The starting design was a 121-residue nanobody modelled against a DUF4352 domain-containing protein from Domibacillus.

Target: MKRLSLMIALLLAAGCSNNASLETINKEPAAAAKTETAVETTEAAAVLYVPNPQVTDDQTLVKENETVSDGKGELTLLRYQSADEQVQVGPVQMTLNEAKVMHFTPDYSMIDFFHMYTHDEQFDFVKVNVTFKNTSDEPVKFNPVAHLKTSTGEMKTWEDDFYLEELAGTLEPGERKSGSMGFIVEKGETIEWIGLLTSDAVNGKNEIIEQGKNVRLDF

Starting nanobody: QVQLVETGGGLVQPGGSLRLSCAASGFNFRNYRMGWARQVPGKGLEWVSYIRPNGRTSYQDSVKGRFTISRDNAKSTVYLQMNSLKPEDTAVYYCATQEYSGGVPTDDVSWGQGTQVTVSS

Co-folded model of the target and the binder:
């Protein structure tokens, strides 16, 4: 009964005259949402820098074949490309800041987390880092990476991301977000390029403002 | 397809505790916000709590400090621990998740059939 939730919500609203809406189920209270947004927009400035809870911090990892470690595991950089690839999707301005291909050996404590994504105890993945902003005075819904493809023929969706930084969602007017997504890839073949497809930019009435755009990055 | 199944409701005295569970299937659970909403008799549907993929939580003011939402991604299960229950907490409790289309969250919500919680002497 998947579509029953929408139909039930509509029927309840029409028949019950109550003031609740299903929109409140998935929204934070305004005060909490504002606080959360402010924290995320200052991440790089960072009184409140919060490391990713699943993946080793790679901020200093910019030279191929170098390794960094922390309590979550060990990363080795396989491919790196600094970028400033900008794309505009309706009112959303997005920059692809960099992409990496890395080898990850998760710490023993993290193996159960990653078994949801792979049977391997260590694996390669593509990481992308993006910044995006709603340049309009109206809310917009956006996902910076709805799909990712590799030169080796792999296709990923936003549901394959294991960074879990919750970049997709509503951008309030003027809101900026930055963060990373990561996608496990097959070992063996060298990745020569990746392609990102953004989501559509969608307004508060669920109308498409502009279709998503492709962003390509060559290593 | 999305399935959400709530369990753990029942009759409890004021001041008592209950733990609700929601087993989820048909989607990549760990990438989704999960939440609880309730239908209070004579009132509309209201949100109670939700938990983000990264583990951060939010609560309605009336339940802060009494209710705790959590998730177990390995089991695709979300929980609501309800302590210090009051008669005003009597409601049907629904597990919920936001639907996505083309990678963008929609206004649609998937939710289960609900579990009754009754707080009464």
């Amino acid at each position: 009964m998947k579509r029953l939730s929408l139909m039930i919500a509509l029927l309840l609203a029409a028949g019950c005259s109550n003031n609740a809406s299903l929109e409140t189920i998935n929204k934070e209270p305004a005060a909490a949402a504002k606080t959360e947004t402010a924290v995320e927009t200052t991440e790089a400035a960072a009184v409140l820098y919060v490391p990713n809870p699943q993946v080793t911090d790679d901020q200093t990892l910019v030279k191929e074949n170098e390794t960094v470690s922390d309590g979550k595991g060990e990363l080795t950089l396989l491919r790196y490309q600094s970028a400033d690839e900008q794309v505009q999707v309706g009112p959303v301005q997005m920059t692809l800041n960099e992409a990496k291909v890395m080898h990850f050996t998760p710490d023993y404590s993290m193996i159960d987390f990653f078994h949801m994504y792979t049977h391997d105890e260590q694996f390669d993945f593509v990481k992308v880092n993006v910044t995006f902003k709603n340049t309009s005075d109206e809310p917009v819904k956006f996902n910076p990476v709805a799909h990712l493809k590799t030169s080796t023929g792999e296709m990923k969706t936003w549901e394959d991301d294991f960074y879990l930084e919750e970049l997709a969602g509503t951008l309030e007017p003027g809101e900026r977000k930055s963060g990373s997504m990561g996608f496990i890839v097959e070992k063996g073949e060298t990745i020569e390029w990746i392609g990102l497809l953004t989501s559509d930019a969608v307004n508060g009435k669920n109308e498409i403002i502009e279709q998503g755009k492709n962003v390509r990055l060559d290593f | 397809q999305v399935q959400l199944v709530e369990t753990g409701g029942g009759l409890v005295q004021p001041g008592g505790s209950l733990r609700l569970s929601c087993a989820a299937s048909g989607f990549n659970f760990r990438n989704y916000r999960m939440g609880w909403a309730r239908q209070v008799p004579g009132k509309g549907l209201e949100w109670v709590s939700y938990i983000r993929p990264n583990g951060r939580t939010s609560y309605q003011d009336s339940v802060k400090g009494r209710f705790t939402i959590s998730r177990d991604n390995a089991k695709s299960t979300v929980y609501l621990q309800m302590n210090s229950l009051k008669p005003e907490d009597t409601a049907v409790y629904y597990c919920a998740t936001q639907e996505y289309s083309g990678g963008v969250p929609t206004d649609d919500v998937s939710w289960g059939q609900g579990t009754q919680v009754t707080v009464s002497s």

All structures and binding effects described here were calculated, not observed in experiments. Numbering is sequential along each chain, with no antibody scheme.

The nanobody sat across an acidic surface. Its CDR1 lay against target W158 and E159, while its R33 and R52 formed salt bridges with target E166, the latter also reaching E28. In CDR3, V104 rested on target K141, S199 and V202, and D107 paired with K141. The best design at each step is called the parent.

## Step 1: CDR2 and CDR3

With S58L, Q98P, P105W and D107R, the predicted effect was strongly negative, and no reliable pose emerged. Binder D107 had engaged target K141 and N206, so arginine probably brought repulsion from the lysine. The other substitutions may also have contributed.

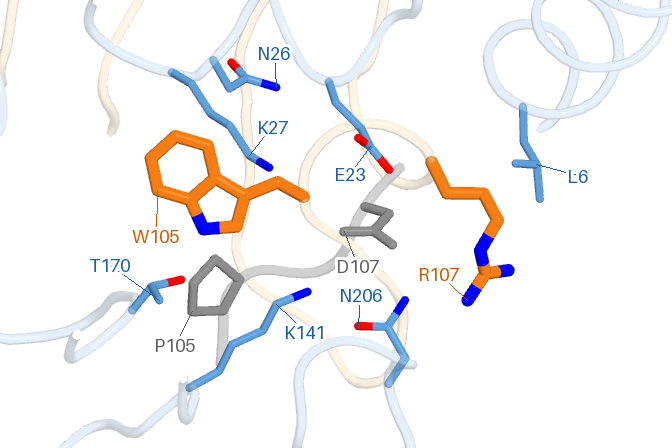
D107R and P105W overlaid on the parent's pose near target K141, T170 and N206, with old side chains gray, new ones orange and target residues blue. Dashes in these pictures mark polar contacts in a single prediction; the text goes by what most predictions agree on, which may be fewer bonds.

## Step 2: Three CDR3 positions

Q98R, V104I and V109I outperformed the start in silico and became the parent. Binder I104 kept valine's contacts and added target F142, suggesting that the extra carbon filled space. The pose shifted, binder R98 lacked glutamine's contact with target N26, and I109 only grazed target I25.

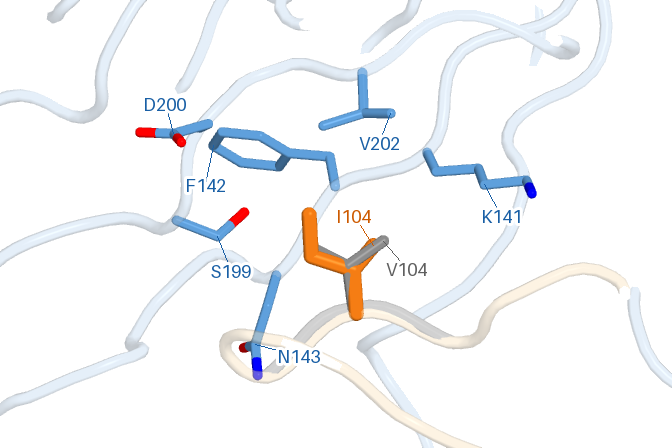
V104I beside target K141, F142, S199 and V202.

## Step 3: Polar residues in CDR3

E99S, T106S and D108E left predicted binding essentially unchanged and were not kept. Binder positions 99 and 108 had no lasting target contact before or after, and 106 merely brushed target K141, so little was apparently at stake.

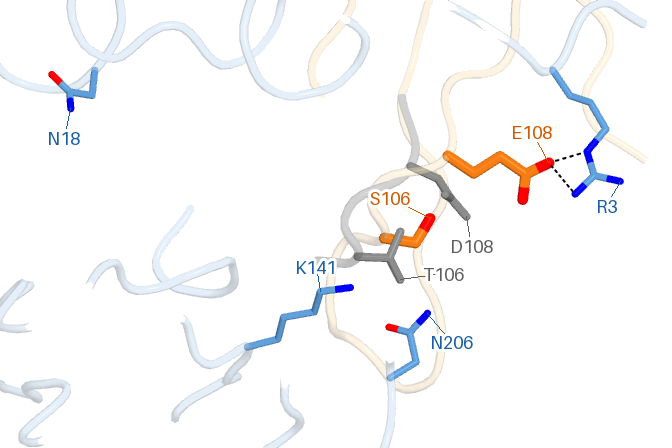
D108E and T106S with target K141 and N206.

## Step 4: Positions 32 and 99

The modelled interaction got stronger with Y32M and E99S, and both were carried forward. Neither new side chain held a steady contact, and the tyrosine's packing on target W158 was lost. The benefit may have been indirect: in the shifted pose, binder R30 hydrogen-bonded to the backbones of target M116 and E159, although binder N31 let go of E159.

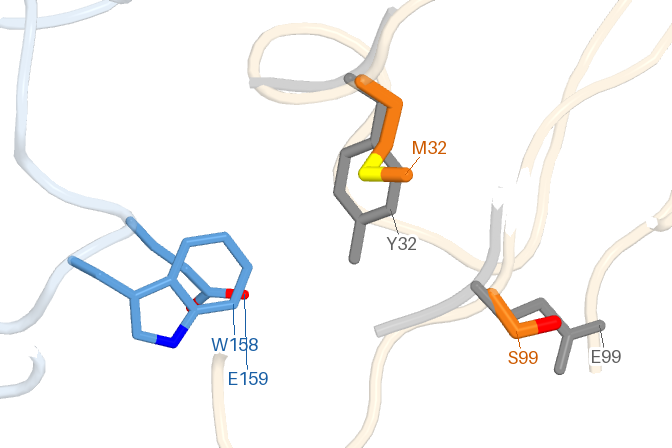
Y32M and E99S near target W158 and E159.

## Step 5: Two arginines and CDR3

R52Y, R56G, G103T and P105M were predicted to weaken binding greatly, leaving no trustworthy pose. Binder R52 had formed salt bridges with target E28, E36 and E166, which neutral tyrosine cannot do. That seems the likeliest cost, though binder R56, G103 and P105 had all contacted the target too.

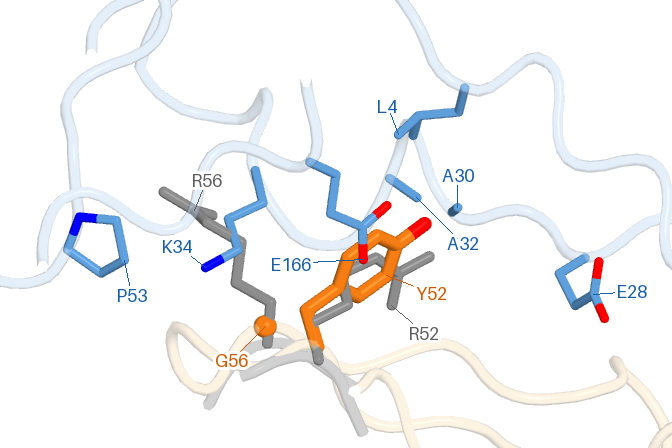
R52Y and R56G with target E28, P53 and E166.

## Step 6: Positions 56 and 106

The R56I and T106S variant was expected to be a stronger binder and became the parent. Binder position 56 traded a hydrogen bond to the backbone of target P51 for packing on target P53, whose nonpolar ring plausibly suits isoleucine. Binder S106 made no persistent contact, and R52 lost its bridge to target E36.

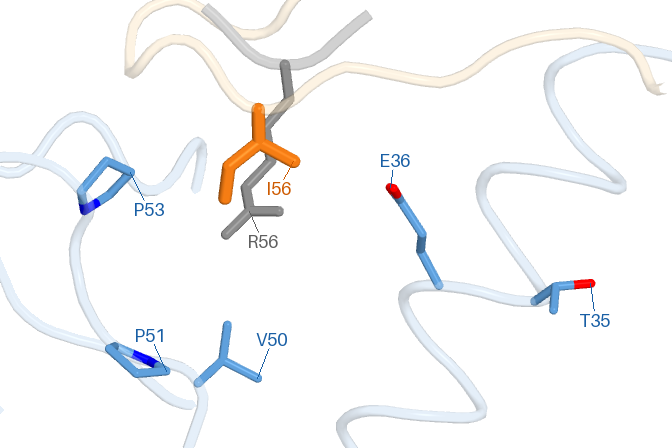
R56I beside target P51 and P53.

## Step 7: Positions 33, 98 and 109

R33K, R98F and I109V underperformed badly in silico, with no dependable pose. Binder R33 had bridged target E36 and E166; lysine keeps the charge but offers fewer hydrogen bonds. Phenylalanine could not reproduce binder R98's hydrogen bond to target N26, and valine shortened a side chain lying on target L22 and I25. Any of these could have mattered.

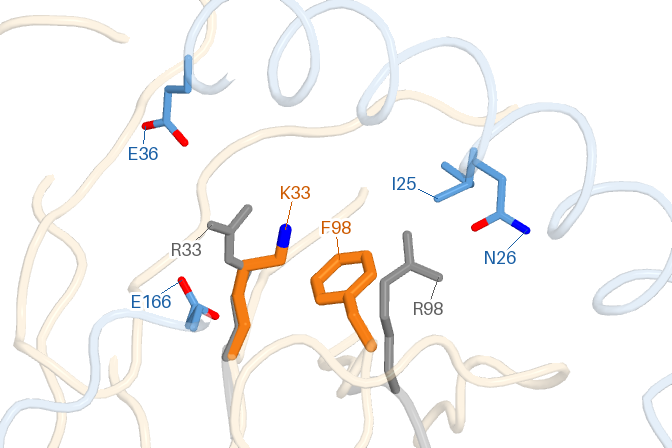
R33K and R98F placed on the parent's pose near target N26, E36 and E166.

## Step 8: Positions 99 and 104

For S99M and I104V, the predicted effect was negative. Binder V104 retained target K141 but lost F142 and S199, while M99 found no stable partner. Reduced packing at 104 is a reasonable explanation, although contacts elsewhere also changed as the pose moved.

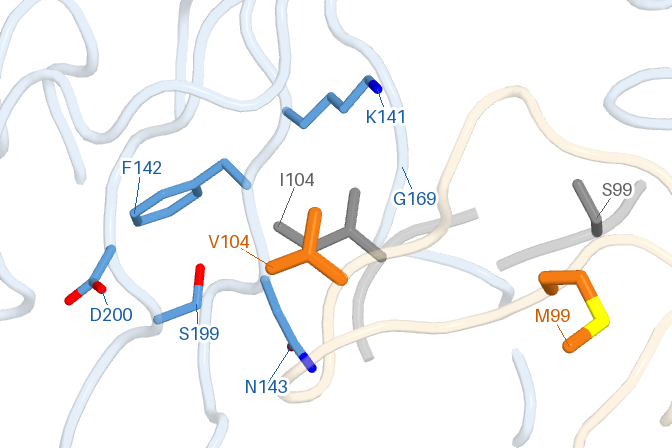
I104V and S99M with target K141, F142 and S199.

## Step 9: CDR1 and CDR3

R30S, I104D and P105L made the modelled interaction much weaker, and no convincing pose remained. Serine is probably too short for binder R30's hydrogen bonds to the backbones of target M116 and E159. Aspartate put a charge where binder I104 had packed on target F142, and leucine replaced the proline against target A168.

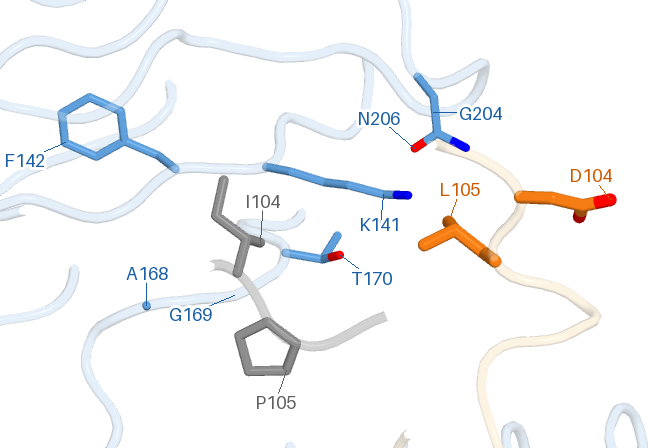
P105L and I104D superimposed on the parent's pose by target K141, F142 and A168.

## Step 10: All three loops

R33E, R52G, I56R and S101Y gave what was expected to be a far weaker binder, without a settled pose. Both binder arginines that paired with target E166 were gone, one replaced by a potentially repulsive acid. This probably outweighed losing binder I56's packing or enlarging S101, which had no steady contact.

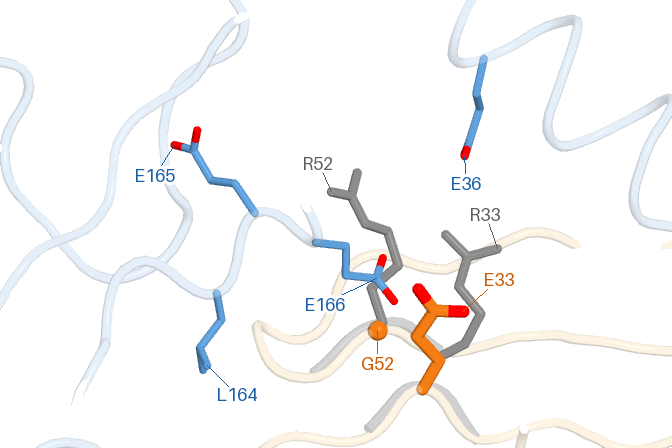
R33E and R52G laid onto the parent's pose near target E36, E165 and E166.

## Step 11: Two valines

Together, I104V and I109V were predicted to weaken binding. Binder position 104 again lost target F142 and S199, and 109 lost target L22 and I25. The agreement with step 8 supports isoleucine at 104, though I104V was never tested alone.

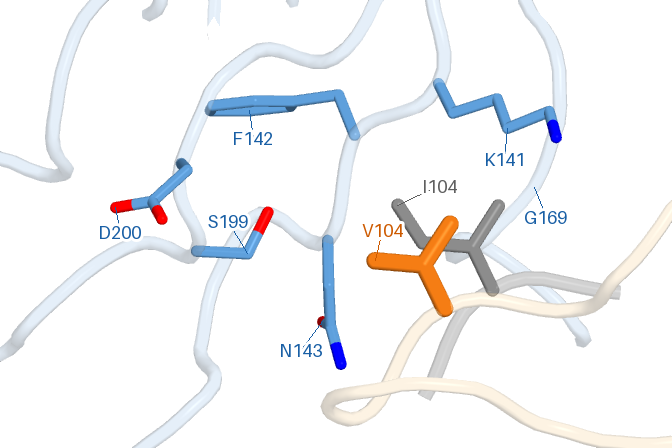
I104V beside target K141, F142 and S199.

## Step 12: Position 53 and CDR3

P53G, G103D, P105I and I109L outperformed the parent in silico and replaced it. Binder D103 kept the backbone hydrogen bond to target N143 and added packing on A146, W158 and S199. Binder I105 reached target W158 and G169 as well as A168, and L109 lay on target I25 and N26. Binder G53 gave up most of proline's packing, but in the new pose N54 met target L164 and Y100 hydrogen-bonded to target E159. Fuller coverage around target W158 may explain the gain, but no substitution can be credited individually.

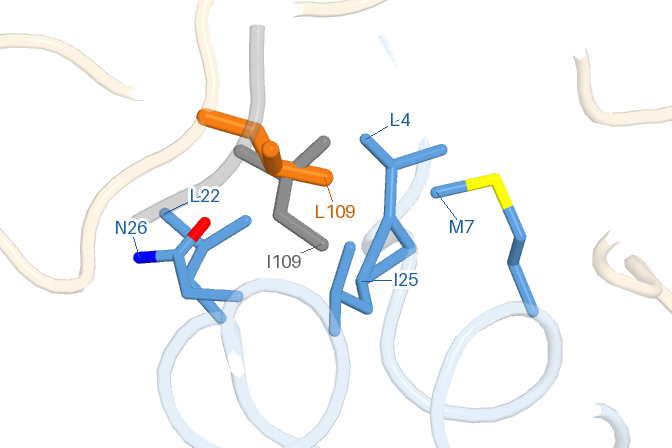
I109L with target L22, I25 and N26.

## Step 13: Positions 33, 54 and 103

The predicted effect of R33S, N54T and D103E was sharply negative, with no credible pose. Serine removed binder R33's salt bridges to target E28 and E166. Threonine may have disturbed binder N54's hydrogen bond to the backbone of target L164, and glutamate may have been too long for the space at 103.

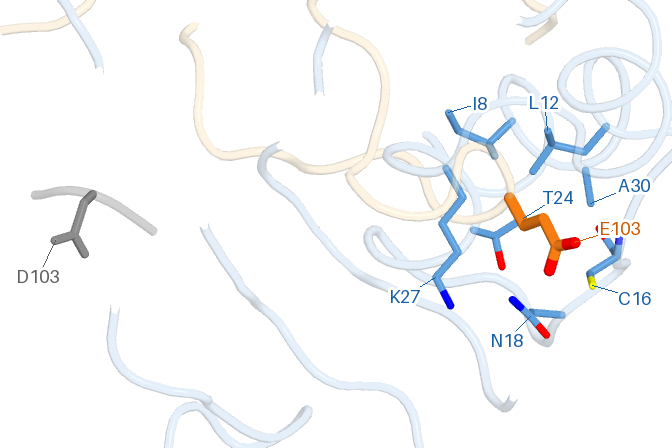
D103E overlaid on the parent's pose, with target T24, K27 and A30 among the residues drawn.

## Step 14: Positions 52 and 100

With R52G and Y100L, the modelled interaction weakened greatly and the pose became uncertain. Glycine stripped away binder R52's bridges to target E28 and E166. Leucine lacks both the ring and the hydroxyl of binder Y100, which had packed on target W158 and hydrogen-bonded to E159.

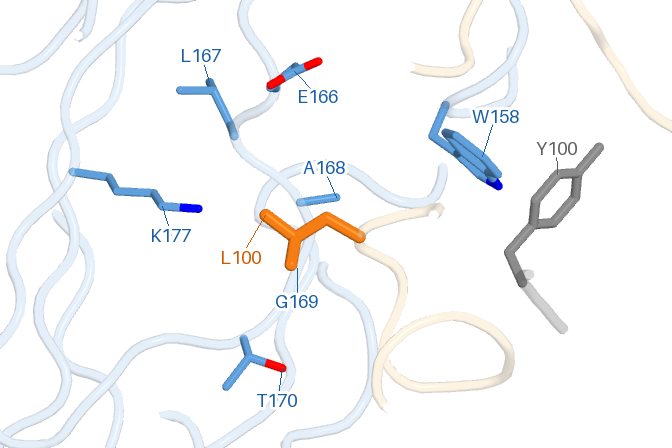
Y100L placed on the parent's pose near target W158, E166 and A168.

## Step 15: Positions 31 and 58

N31D and S58I fell far below the parent in silico and yielded no reliable pose. Binder N31 had rested on target W158 and E159, where aspartate would plausibly be repelled. Binder S58 had no steady contact, but its replacement cannot be excluded as a cause.

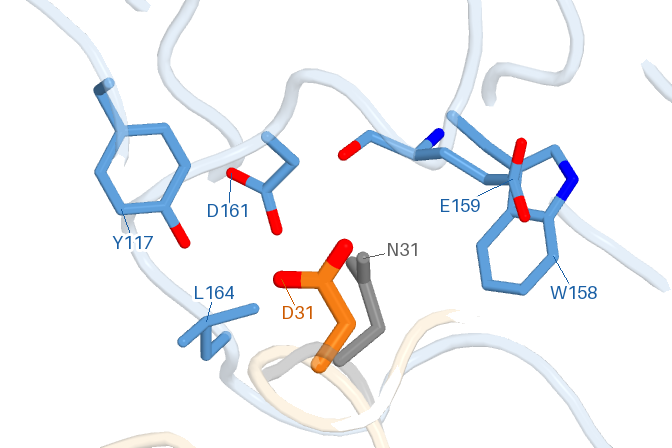
N31D superimposed on the parent's pose beside target W158, E159 and D161.

## Step 16: Charge changes across the loops

N31K, R52Y, I105E and D107Q were predicted to weaken binding severely, again leaving the pose unresolved. Binder R52's salt bridges were forfeited, and glutamate replaced I105 against target W158 and A168, probably an unwelcoming site for charge. These losses obscured any effect of lysine near target E159, or of replacing binder D107, which had hydrogen-bonded to target T170.

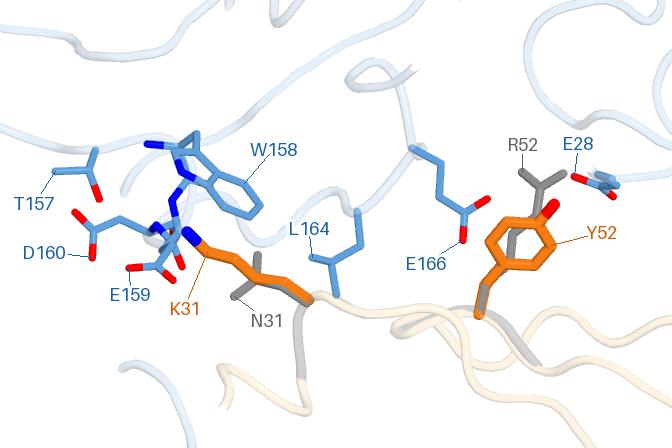
R52Y and N31K laid onto the parent's pose near target E28, W158, E159 and E166.

## What the predictions favor

The best design came from step 12. It was expected to be a far stronger binder than the start and had a confidently modelled interface, carrying Y32M, P53G, R56I, Q98R, E99S, G103D, V104I, P105I, T106S and V109L.

Final nanobody: QVQLVETGGGLVQPGGSLRLSCAASGFNFRNMRMGWARQVPGKGLEWVSYIRGNGITSYQDSVKGRFTISRDNAKSTVYLQMNSLKPEDTAVYYCATRSYSGDIISDDLSWGQGTQVTVSS

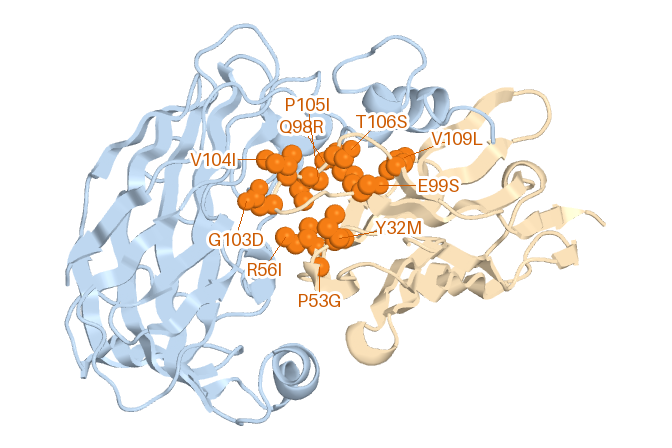
The final complex, with the target pale blue, the binder pale orange and side chains that differ from the start as orange spheres.

The predictions favor arginines at binder positions 33 and 52, facing target E28 and E166. Every variant that replaced either lost its pose, though always with other substitutions present. Binder R30 supplies hydrogen bonds to the target backbone, while N31, Y100, D103 and I105 surround target W158.

Nonpolar packing completes the modelled interface: binder I56 on target P53, I104 on target K141 and V202, and L109 on target I25. Hydrophobicity alone may not suffice at binder 105, since leucine, methionine and tryptophan appeared only in much poorer variants.

The predictions argue against shrinking binder 104 or 109, placing acids at 31, 33, 104 or 105, or reversing the charge at 107. Since all substitutions came in groups, these preferences remain inferences.